User: I have an antibody Fv designed against a MerR-like DNA binding protein from Flavobacteriaceae.

Target: MKSTEYITVTQLCTQYKVTSQWFHKLHDTGLIHITTVEEQPCVSLQAIHQVDKIMRLHQELHVNAEGIDIILNLLEKIDTLQLEMNSLKSRLNIYDTEQ

Starting design: VH: EVQLVQSGAEVKKPGSSVKVSCKASGYISTLYYISWVRQAPGQGLEWMGEIDPDDGYTYYAQKFQGRVTITADESTSTAYMELSSLRSEDTAVYYCARGAWFRPFILLYWGQGTLVTVSS VL: NFMLTQPHSVSESPGKTVTISCTRSSGSITSYSVQWYQQRPGSAPTTVIYRNNKRPSGVPDRFSGSIDSSSNSASLTISGLKTEDEADYYCQSGDDPEFVMVFGGGTKLTVL

Folding the sequences together gives this model.
């Protein structure tokens, strides 16, 4: 009954033909959440869209787990630069309107 | 840079619908979600749902299931939230927000908000 | 679903330190990361903490976030309080198995 809201990491490994270490890496980087249900590592069935997005990167574009980590680091740098740019623009707009 | 610009304030009658737009100045990507969050006067933030702009996949808060429709148009970098069967309790400021890359449930950029007033 | 419970209001003097709590009613606080948003009157929210303890660029290092698994809670700590810190603060996290986003009720911070 609780298992109908969750899928085991073992089932995901069979479906996507990857090892459990792959899914635990995704969990460690915050991409998916693995929880223990009845002593088995599981992922919410509602999160399957998220899992499928990530697995397409791996299977279609041949990005391994290390490559995903690099992509995340680069995207976080982009977000940081964008937030800095937004902050700079807000400060410039304040000065412009005060003139 | 990322800027989320929403459509202007609206005044609606009970029983009607409203559709709020949210245009991103940057590229909308398959690697994050666009969320909609509302705030009634004097109240807290309430999540309504989110969309993956690439394929239109949506999650809705159970409270709004059946009344809310969230869509996205990649060609215009615009997301939309439509709320039907409006009641006075739906008077609120409606925000769009862009999620973090890859990671769910993190909101990094916020739109300016759209006031929707429901009155007869 | 779960609830995130925050105190309705907190107050403290300039230069002091305040901590705003955020307690999860069911399930683990570690299930998904906790975010904190600041909202000044009449303005859209802004993100001050994401992924439990990370600050977006431009947020002062006097803002910090933490998780306490034993009390099933998150905390926002603001040291060296300034009058511009007067705002509403919301915590937020995700929920399993529904895969939905949940906000706390909000805390009004007054700097006296």
């Amino acid at each position: 009954m609780k298992s109908t809201e969750y899928i085991t990491v073992t089932q995901l490994c069979t479906q996507y033909k990857v090892t459990s270490q792959w899914f635990h890496k995704l969990h460690d980087t915050g991409l998916i959440h693995i929880t223990t249900v009845e002593e088995q590592p599981c992922v919410s069935l509602q999160a399957i869209h998220q899992v499928d997005k990530i697995m397409r990167l791996h299977q279609e574009l041949h990005v391994n787990a290390e490559g995903i980590d690099i992509i995340l680091n680069l995207l976080e740098k982009i977000d940081t630069l964008q937030l800095e740019m937004n902050s700079l623009k807000s400060r410039l707009n304040i000065y412009d309107t005060e003139q | 840079e990322v800027q989320l610009v929403q459509s202007g304030a609206e005044v609606k009658k009970p029983g009607s619908s409203v559709k709020v737009s949210c245009k991103a100045s940057g590229y909308i990507s398959t690697l994050y979600y666009i969320s909609w969050v509302r705030q009634a006067p004097g109240q807290g933030l309430e999540w309504m749902g989110e969309i993956d702009p690439d394929d239109g996949y949506t999650y809705y808060a159970q409270k709004f299931q059946g009344r809310v429709t969230i869509t996205a148009d990649e060609s215009t970098s615009t997301a939309y939230m439509e709320l039907s069967s409006l009641r006075s309790e739906d008077t609120a400021v409606y925000y769009c927000a862009r999620g973090a890359w890859f990671r769910p449930f993190i909101l990094l950029y916020w739109g300016q908000g759209t006031l929707v007033t429901v009155s007869s | 679903n779960f609830m995130l419970t925050q105190p309705h209001s907190v107050s403290e003097s300039p230069g002091k330190t305040v901590t705003i709590s955020c307690t999860r009613s069911s399930g683990s606080i570690t299930s998904y990361s906790v975010q904190w948003y600041q909202q000044r009157p009449g303005s859209a929210p802004t993100t001050v903490i994401y992924r439990n303890n990370k600050r977006p660029s431009g947020v002062p290092d006097r803002f910090s976030g933490s998780i306490d698994s034993s009390s099933n809670s998150a905390s926002l700590t603001i040291s060296g309080l300034k009058t511009e810190d007067e705002a509403d603060y919301y915590c937020q996290s995700g929920d399993d198995p529904e895969f939905v986003m949940v906000f706390g009720g909000g805390t009004k911070l007054t700097v006296l």

How does it sit?

Advisor: All structures and binding effects described here are predicted rather than measured. Numbering is sequential along each chain.

The Fv covers a mostly helical surface. In CDR-H3, VH F102 lies against target L31, L57, L72 and L75, while VH R98 and R103 pair with target D79 and E76. VH D52 holds target H49 and K53. VL CDR-L1 meets target H33, and CDR-L3 reaches target E5, Y6, S44, Q46 and A47.

User: Would the VH Y33->R + VL P97->S variant bind more weakly than the start, or more strongly?

Advisor: Much more weakly, by prediction, so the start remains the working design. VH Y33 grazes target H49, Q50 and K53, and VL P97 rests on target E5 and Y6. Arginine might repel target K53, but the variant has no reliable pose, and neither replacement can be singled out.

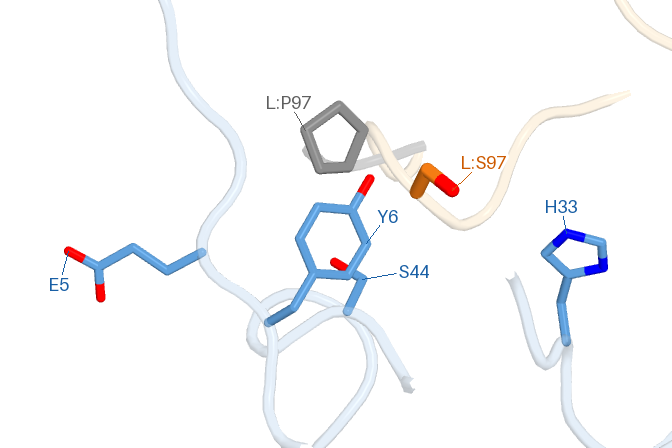
VL P97->S near target E5, Y6, H33 and S44, with the old side chain gray, the new one orange and target residues blue. These views use one predicted model apiece and draw its polar contacts as dashes; the text goes by what most predictions agree on, which may be fewer bonds.

User: How does VH F102->L affect recognition of the target?

Advisor: Predicted recognition improves greatly, and this becomes the working design. Leucine keeps the backbone hydrogen bond to target Q50 and the packing on L57 and L72, giving up L31 and L75. A smaller, flexible hydrophobic side chain may fit between these helices more comfortably than a rigid ring.

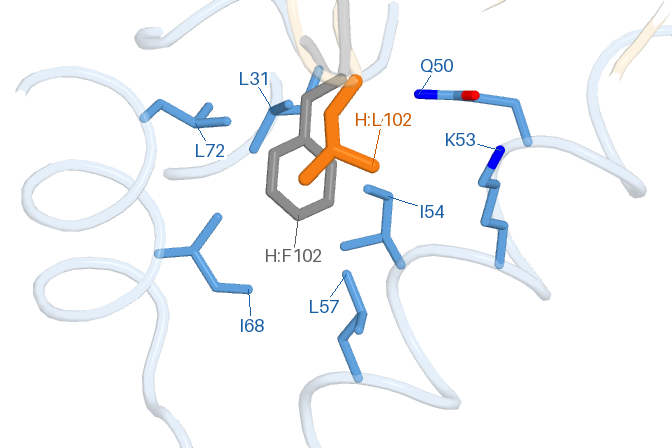
VH F102->L among target L31, Q50, L57 and L72.

User: Will VL E98->S let the binder engage more strongly?

Advisor: No, it is expected to engage about as strongly, and the working design stays. Either side chain only brushes target Q46, so there seems little to gain or lose.

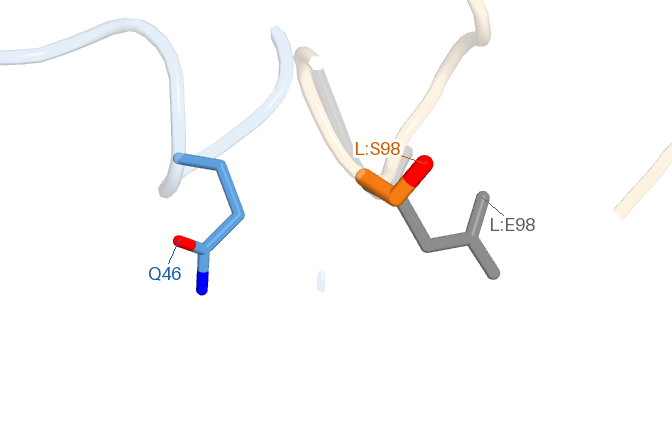
VL E98->S beside target Q46.

User: Would VH P104->R + VL D96->Y bind more weakly than the working design, or more strongly?

Advisor: Far more weakly, as modelled, so neither is kept. VH position 104 makes only glancing contact either way, though proline may shape the loop. VL Y96 packs against target H33 and S44 but lacks aspartate's hydrogen bond to H33, and VL P97 loses its bond to target S44. Either replacement could be responsible.

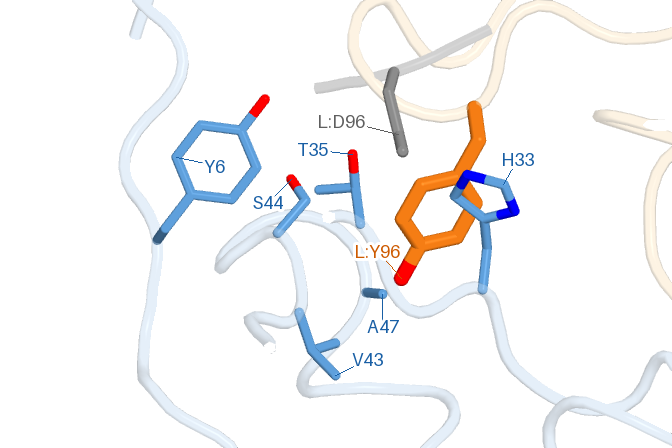
VL D96->Y near target Y6, H33 and S44.

User: What does VH Y57->F + VH L102->W do to recognition?

Advisor: Recognition is predicted to suffer badly, and the pair is dropped. VH Y57 normally leans on target H49, and VH L102 on target L57 and L72. No dependable pose emerges for the variant. Tryptophan may be too bulky where leucine outperforms phenylalanine, but the lost tyrosine hydroxyl could also matter.

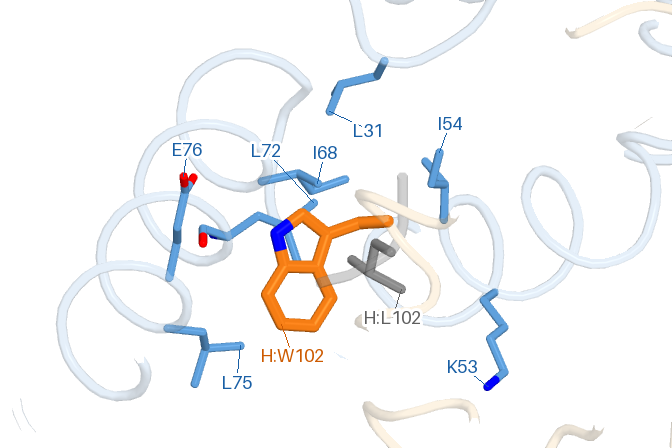
VH L102->W among target L31, I54, L72 and L75.

User: Will VH L102->F + VL P97->A strengthen engagement?

Advisor: No, computed engagement is much weaker, so the working design stands. Phenylalanine regains target L31, while alanine keeps the backbone bond to target S44 but leaves Y6. Undoing the favorable leucine could account for much of the drop, leaving alanine's share unknown.

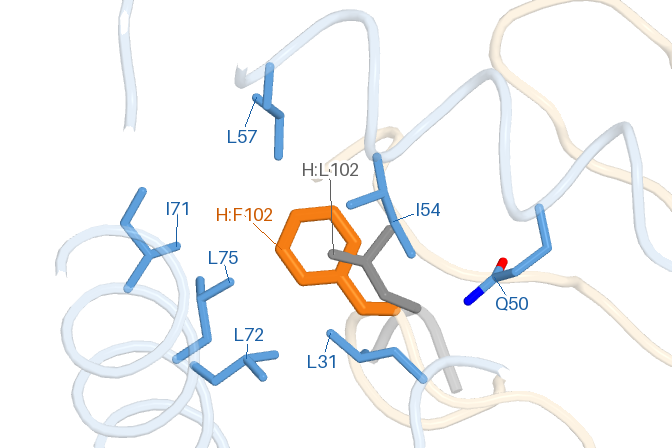
VH L102->F among target L31, Q50, L57 and L72.

User: Would VL P97->S alone bind more weakly, or more strongly?

Advisor: Probably neither; the predictions are roughly equal, and proline stays. Serine gives up packing on target Y6 but keeps the backbone bond to S44, and VL D96 adds its own bond there. This suggests VH Y33->R is the larger problem in the earlier pairing, although the background differs.

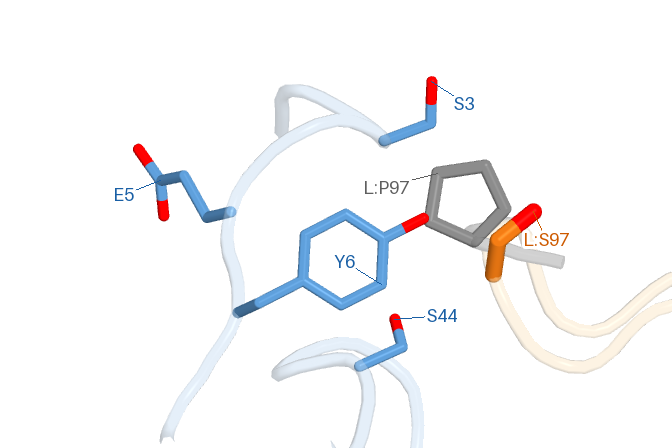
VL P97->S near target S3, E5, Y6 and S44.

User: How does recognition respond to VH D52->G + VL F99->L?

Advisor: It suffers severely in the prediction, and neither is kept. Glycine removes the carboxylate that hydrogen-bonds to target H49 and pairs with K53. Leucine removes the ring lying across target Q46, A47 and Q50. Both losses are plausible causes, but the variant cannot be placed with confidence.

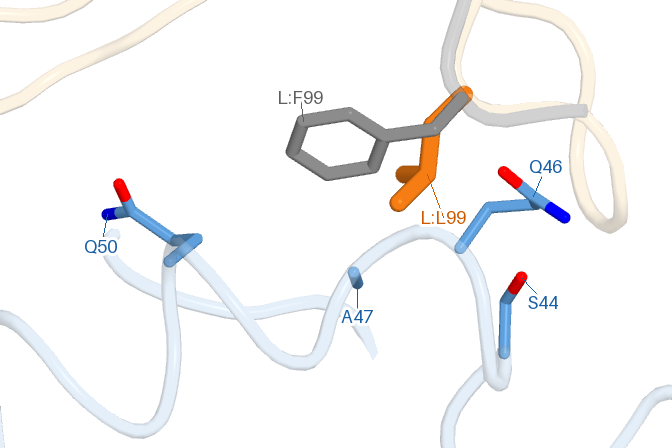
VL F99->L, laid onto the earlier design's pose, near target S44, Q46, A47 and Q50.

User: Will VH Y59->H + VL S31->D make the binder engage more strongly?

Advisor: Yes, more strongly by prediction, and both enter the working design. VH H59 packs against target Q46, where tyrosine hydrogen-bonds to the backbone. VL D31 keeps the backbone bond to target H33 and adds packing there. Aspartate may suit a neighboring histidine, but the credit cannot be divided.

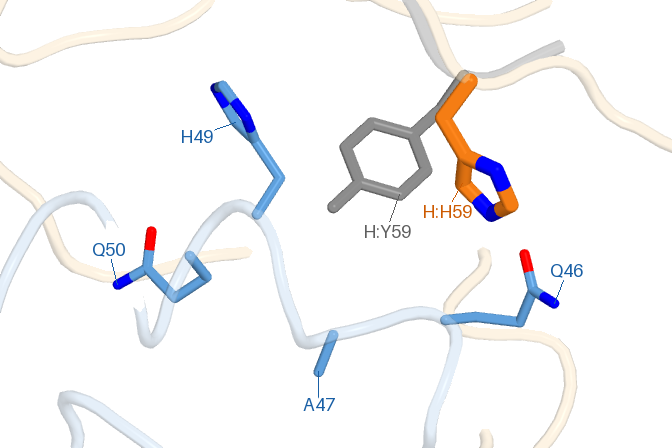
VH Y59->H near target Q46, A47, H49 and Q50.

User: Would VH Y33->E + VL P97->S weaken binding, or strengthen it?

Advisor: Weaken it, the predictions say, so the working design stays. Glutamate trades packing on target H49 for a salt bridge to K53. Serine now touches target T4, losing E5, Y6 and the S44 backbone bond. The new charge pair apparently does not offset the losses.

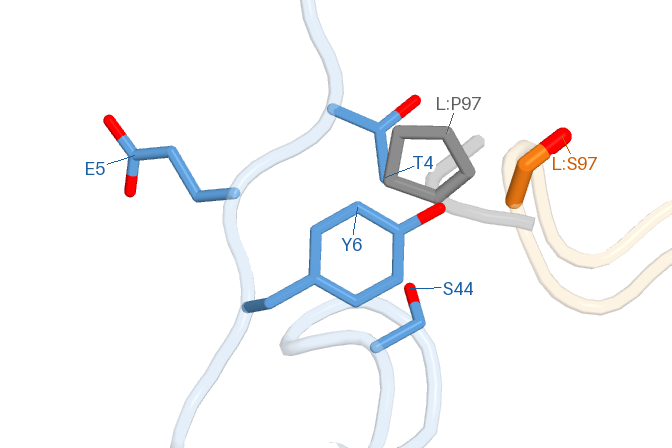
VL P97->S near target T4, E5, Y6 and S44.

User: What is the effect of VH D55->H + VL P97->N on recognition?

Advisor: Modelled recognition suffers greatly, and both are left behind. VH D55 only skims target H49, whereas histidine hydrogen-bonds to target R56. Asparagine swaps proline's packing for a hydrogen bond to target Y6, keeping the S44 bond. Meanwhile VH D52 loses its bond to target H49, which may matter more than the additions.

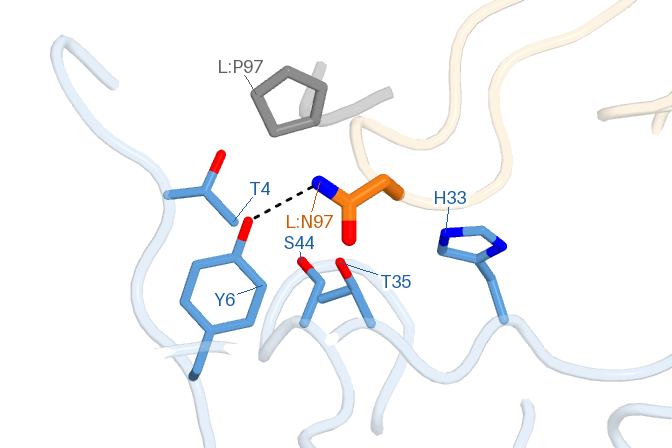
VL P97->N near target T4, Y6 and S44, with the old binder laid onto the new pose.

User: Will VH Y32->L + VL F99->Q give stronger engagement?

Advisor: No, much weaker engagement is expected, so neither is kept. VH position 32 hardly reaches target K53 either way. Glutamine still covers target Q46 and A47 and adds S44, while VL D96 loses contact there. The contacts do not explain so large a drop, though a flexible amide may substitute poorly for a ring.

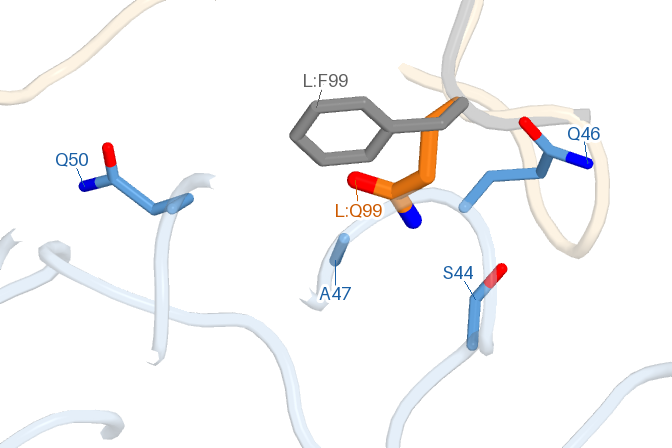
VL F99->Q near target S44, Q46, A47 and Q50.

User: Would the VH R103->G variant bind more weakly, or more strongly?

Advisor: Far more weakly, by prediction, so arginine stays. It hydrogen-bonds to the backbone of target T29 and forms salt bridges with target D69 and E76. With glycine there is no trustworthy pose, probably because this acidic patch loses its partner and the loop becomes floppier.

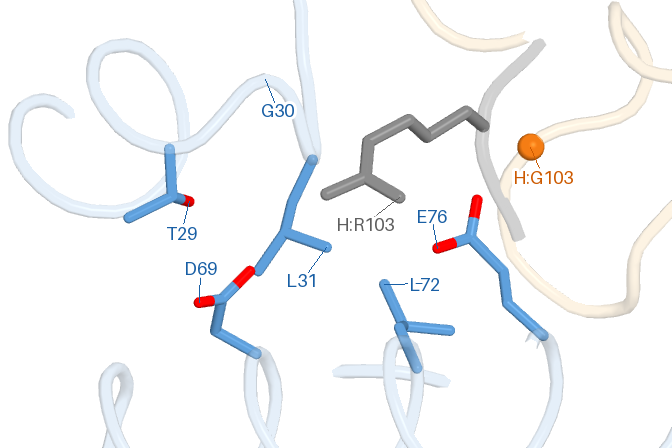
VH R103->G near target T29, D69 and E76.

User: How does VH Y57->V + VH H59->Y change recognition?

Advisor: Predicted recognition suffers, and the working design is unchanged. Valine still touches target H49, and tyrosine keeps the packing on target Q46 while restoring the bond to its backbone. Elsewhere, VH L102 leaves target K53 and VL D96 leaves target S44. The contacts at the replaced positions offer no clear cause.

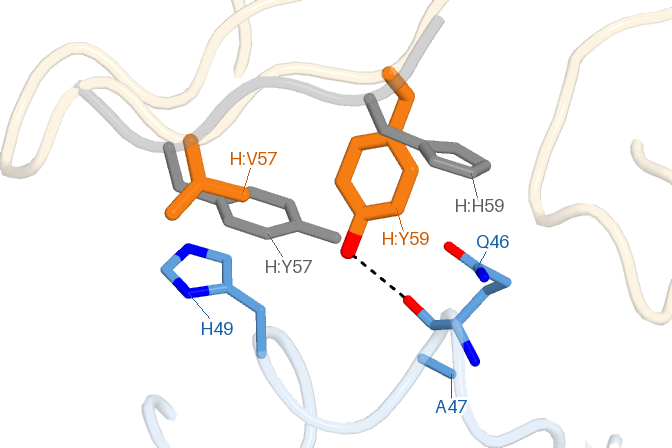
VH Y57->V + VH H59->Y near target Q46, A47 and H49.

User: Will VH Y27->F + VH W101->N let it engage more strongly?

Advisor: Yes, more strongly as computed, and both join the working design. VH position 27 has no lasting target contact either way. Asparagine keeps tryptophan's packing on target L75 and hydrogen bond to D79, shedding its other contacts, while VH L108 gains target D79 and VH V2 gains target Q82 and N86. Less bulk may let the Fv settle along this helix, though neither replacement is isolated.

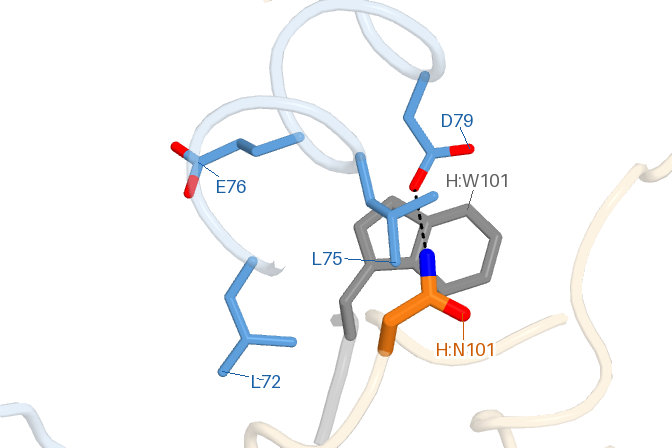
VH W101->N near target L72, L75, E76 and D79.

User: Would VL Y32->F make binding weaker, or stronger?

Advisor: Weaker, according to the prediction, so tyrosine stays. Both rings lie against target H33. The hydroxyl seems useful, but its role is not evident from the contacts. The losses appear elsewhere, including the hydrogen bond from VL S57 to target T80.

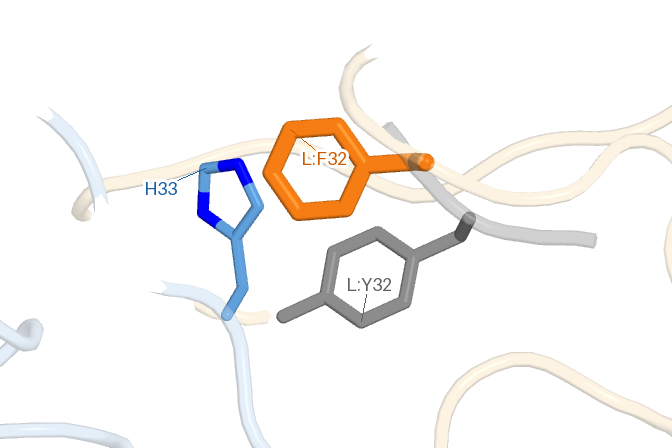
VL Y32->F beside target H33.

User: What happens to recognition with VH D55->Y + VL K54->N?

Advisor: It is predicted to suffer greatly, and neither is kept. Tyrosine exchanges aspartate's hydrogen bond to target H49 for contacts with target K53 and R56. Asparagine loses lysine's faint contact with target E76. As in the variant carrying VH H55, VH D52 loses its bond to target H49, hinting that a ring here disturbs that anchor.

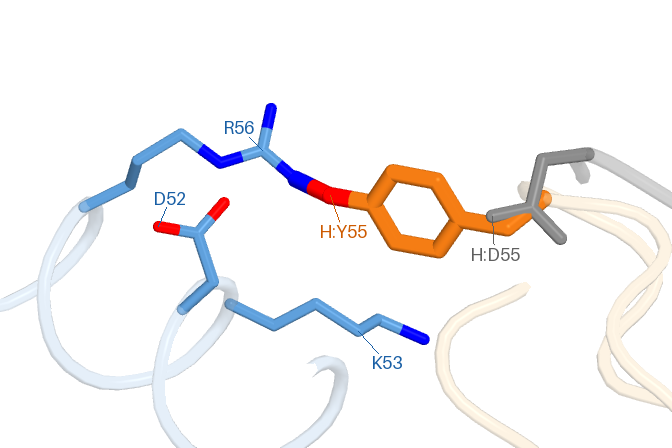
VH D55->Y near target D52, K53 and R56, with the old binder laid onto the new pose.

User: Will VL P97->S strengthen engagement in the current working design?

Advisor: No, modelled engagement is weaker, and proline stays. Serine loses the packing on target E5 and Y6 along with the S44 backbone bond, which survives in the earlier, neutral serine variant. Proline's rigidity may hold that bond more reliably across backgrounds.

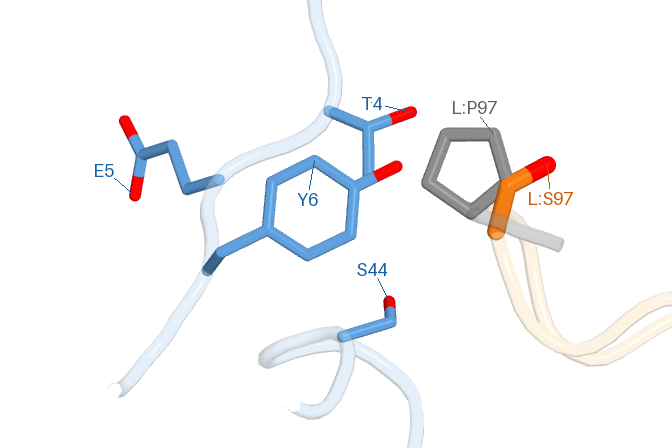
VL P97->S beside target T4, E5, Y6 and S44.

User: Which design ranks highest overall?

Advisor: The one carrying VH Y27->F + VH Y59->H + VH W101->N + VH F102->L + VL S31->D. It is predicted to bind far better than the start, with a confidently modelled interface.

Final design: VH: EVQLVQSGAEVKKPGSSVKVSCKASGFISTLYYISWVRQAPGQGLEWMGEIDPDDGYTHYAQKFQGRVTITADESTSTAYMELSSLRSEDTAVYYCARGANLRPFILLYWGQGTLVTVSS VL: NFMLTQPHSVSESPGKTVTISCTRSSGSITDYSVQWYQQRPGSAPTTVIYRNNKRPSGVPDRFSGSIDSSSNSASLTISGLKTEDEADYYCQSGDDPEFVMVFGGGTKLTVL

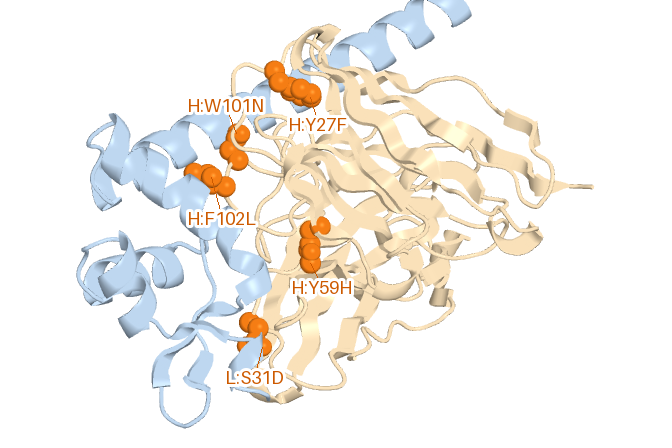
The whole final complex, with the target pale blue, the binder pale orange and side chains that differ from the start as orange spheres.

User: What does this target want from a binder?

Advisor: The predictions most clearly favor leucine over an aromatic ring at VH 102, against target I54 and L72, and arginine at VH 103, facing target E76. Single replacements also support tyrosine at VL 32, on target H33, and, depending on background, proline at VL 97, by target Y6 and S44.

Paired replacements give less certain support to aspartates at VH 52 and 55 around target H49 and K53, tyrosine at VH 33, and phenylalanine at VL 99 over target Q46 and A47. VH H59 with VL D31, and VH F27 with VH N101, are favored as pairs. VH R98 and Y109 hold target D79 in the model, though no variant probes them.

The predictions argue against glycine at the charged anchors, rings at VH 55, and extra bulk at VH 102. They also caution against trading established packing for a new hydrogen bond or salt bridge, since several variants gain one and still rank lower.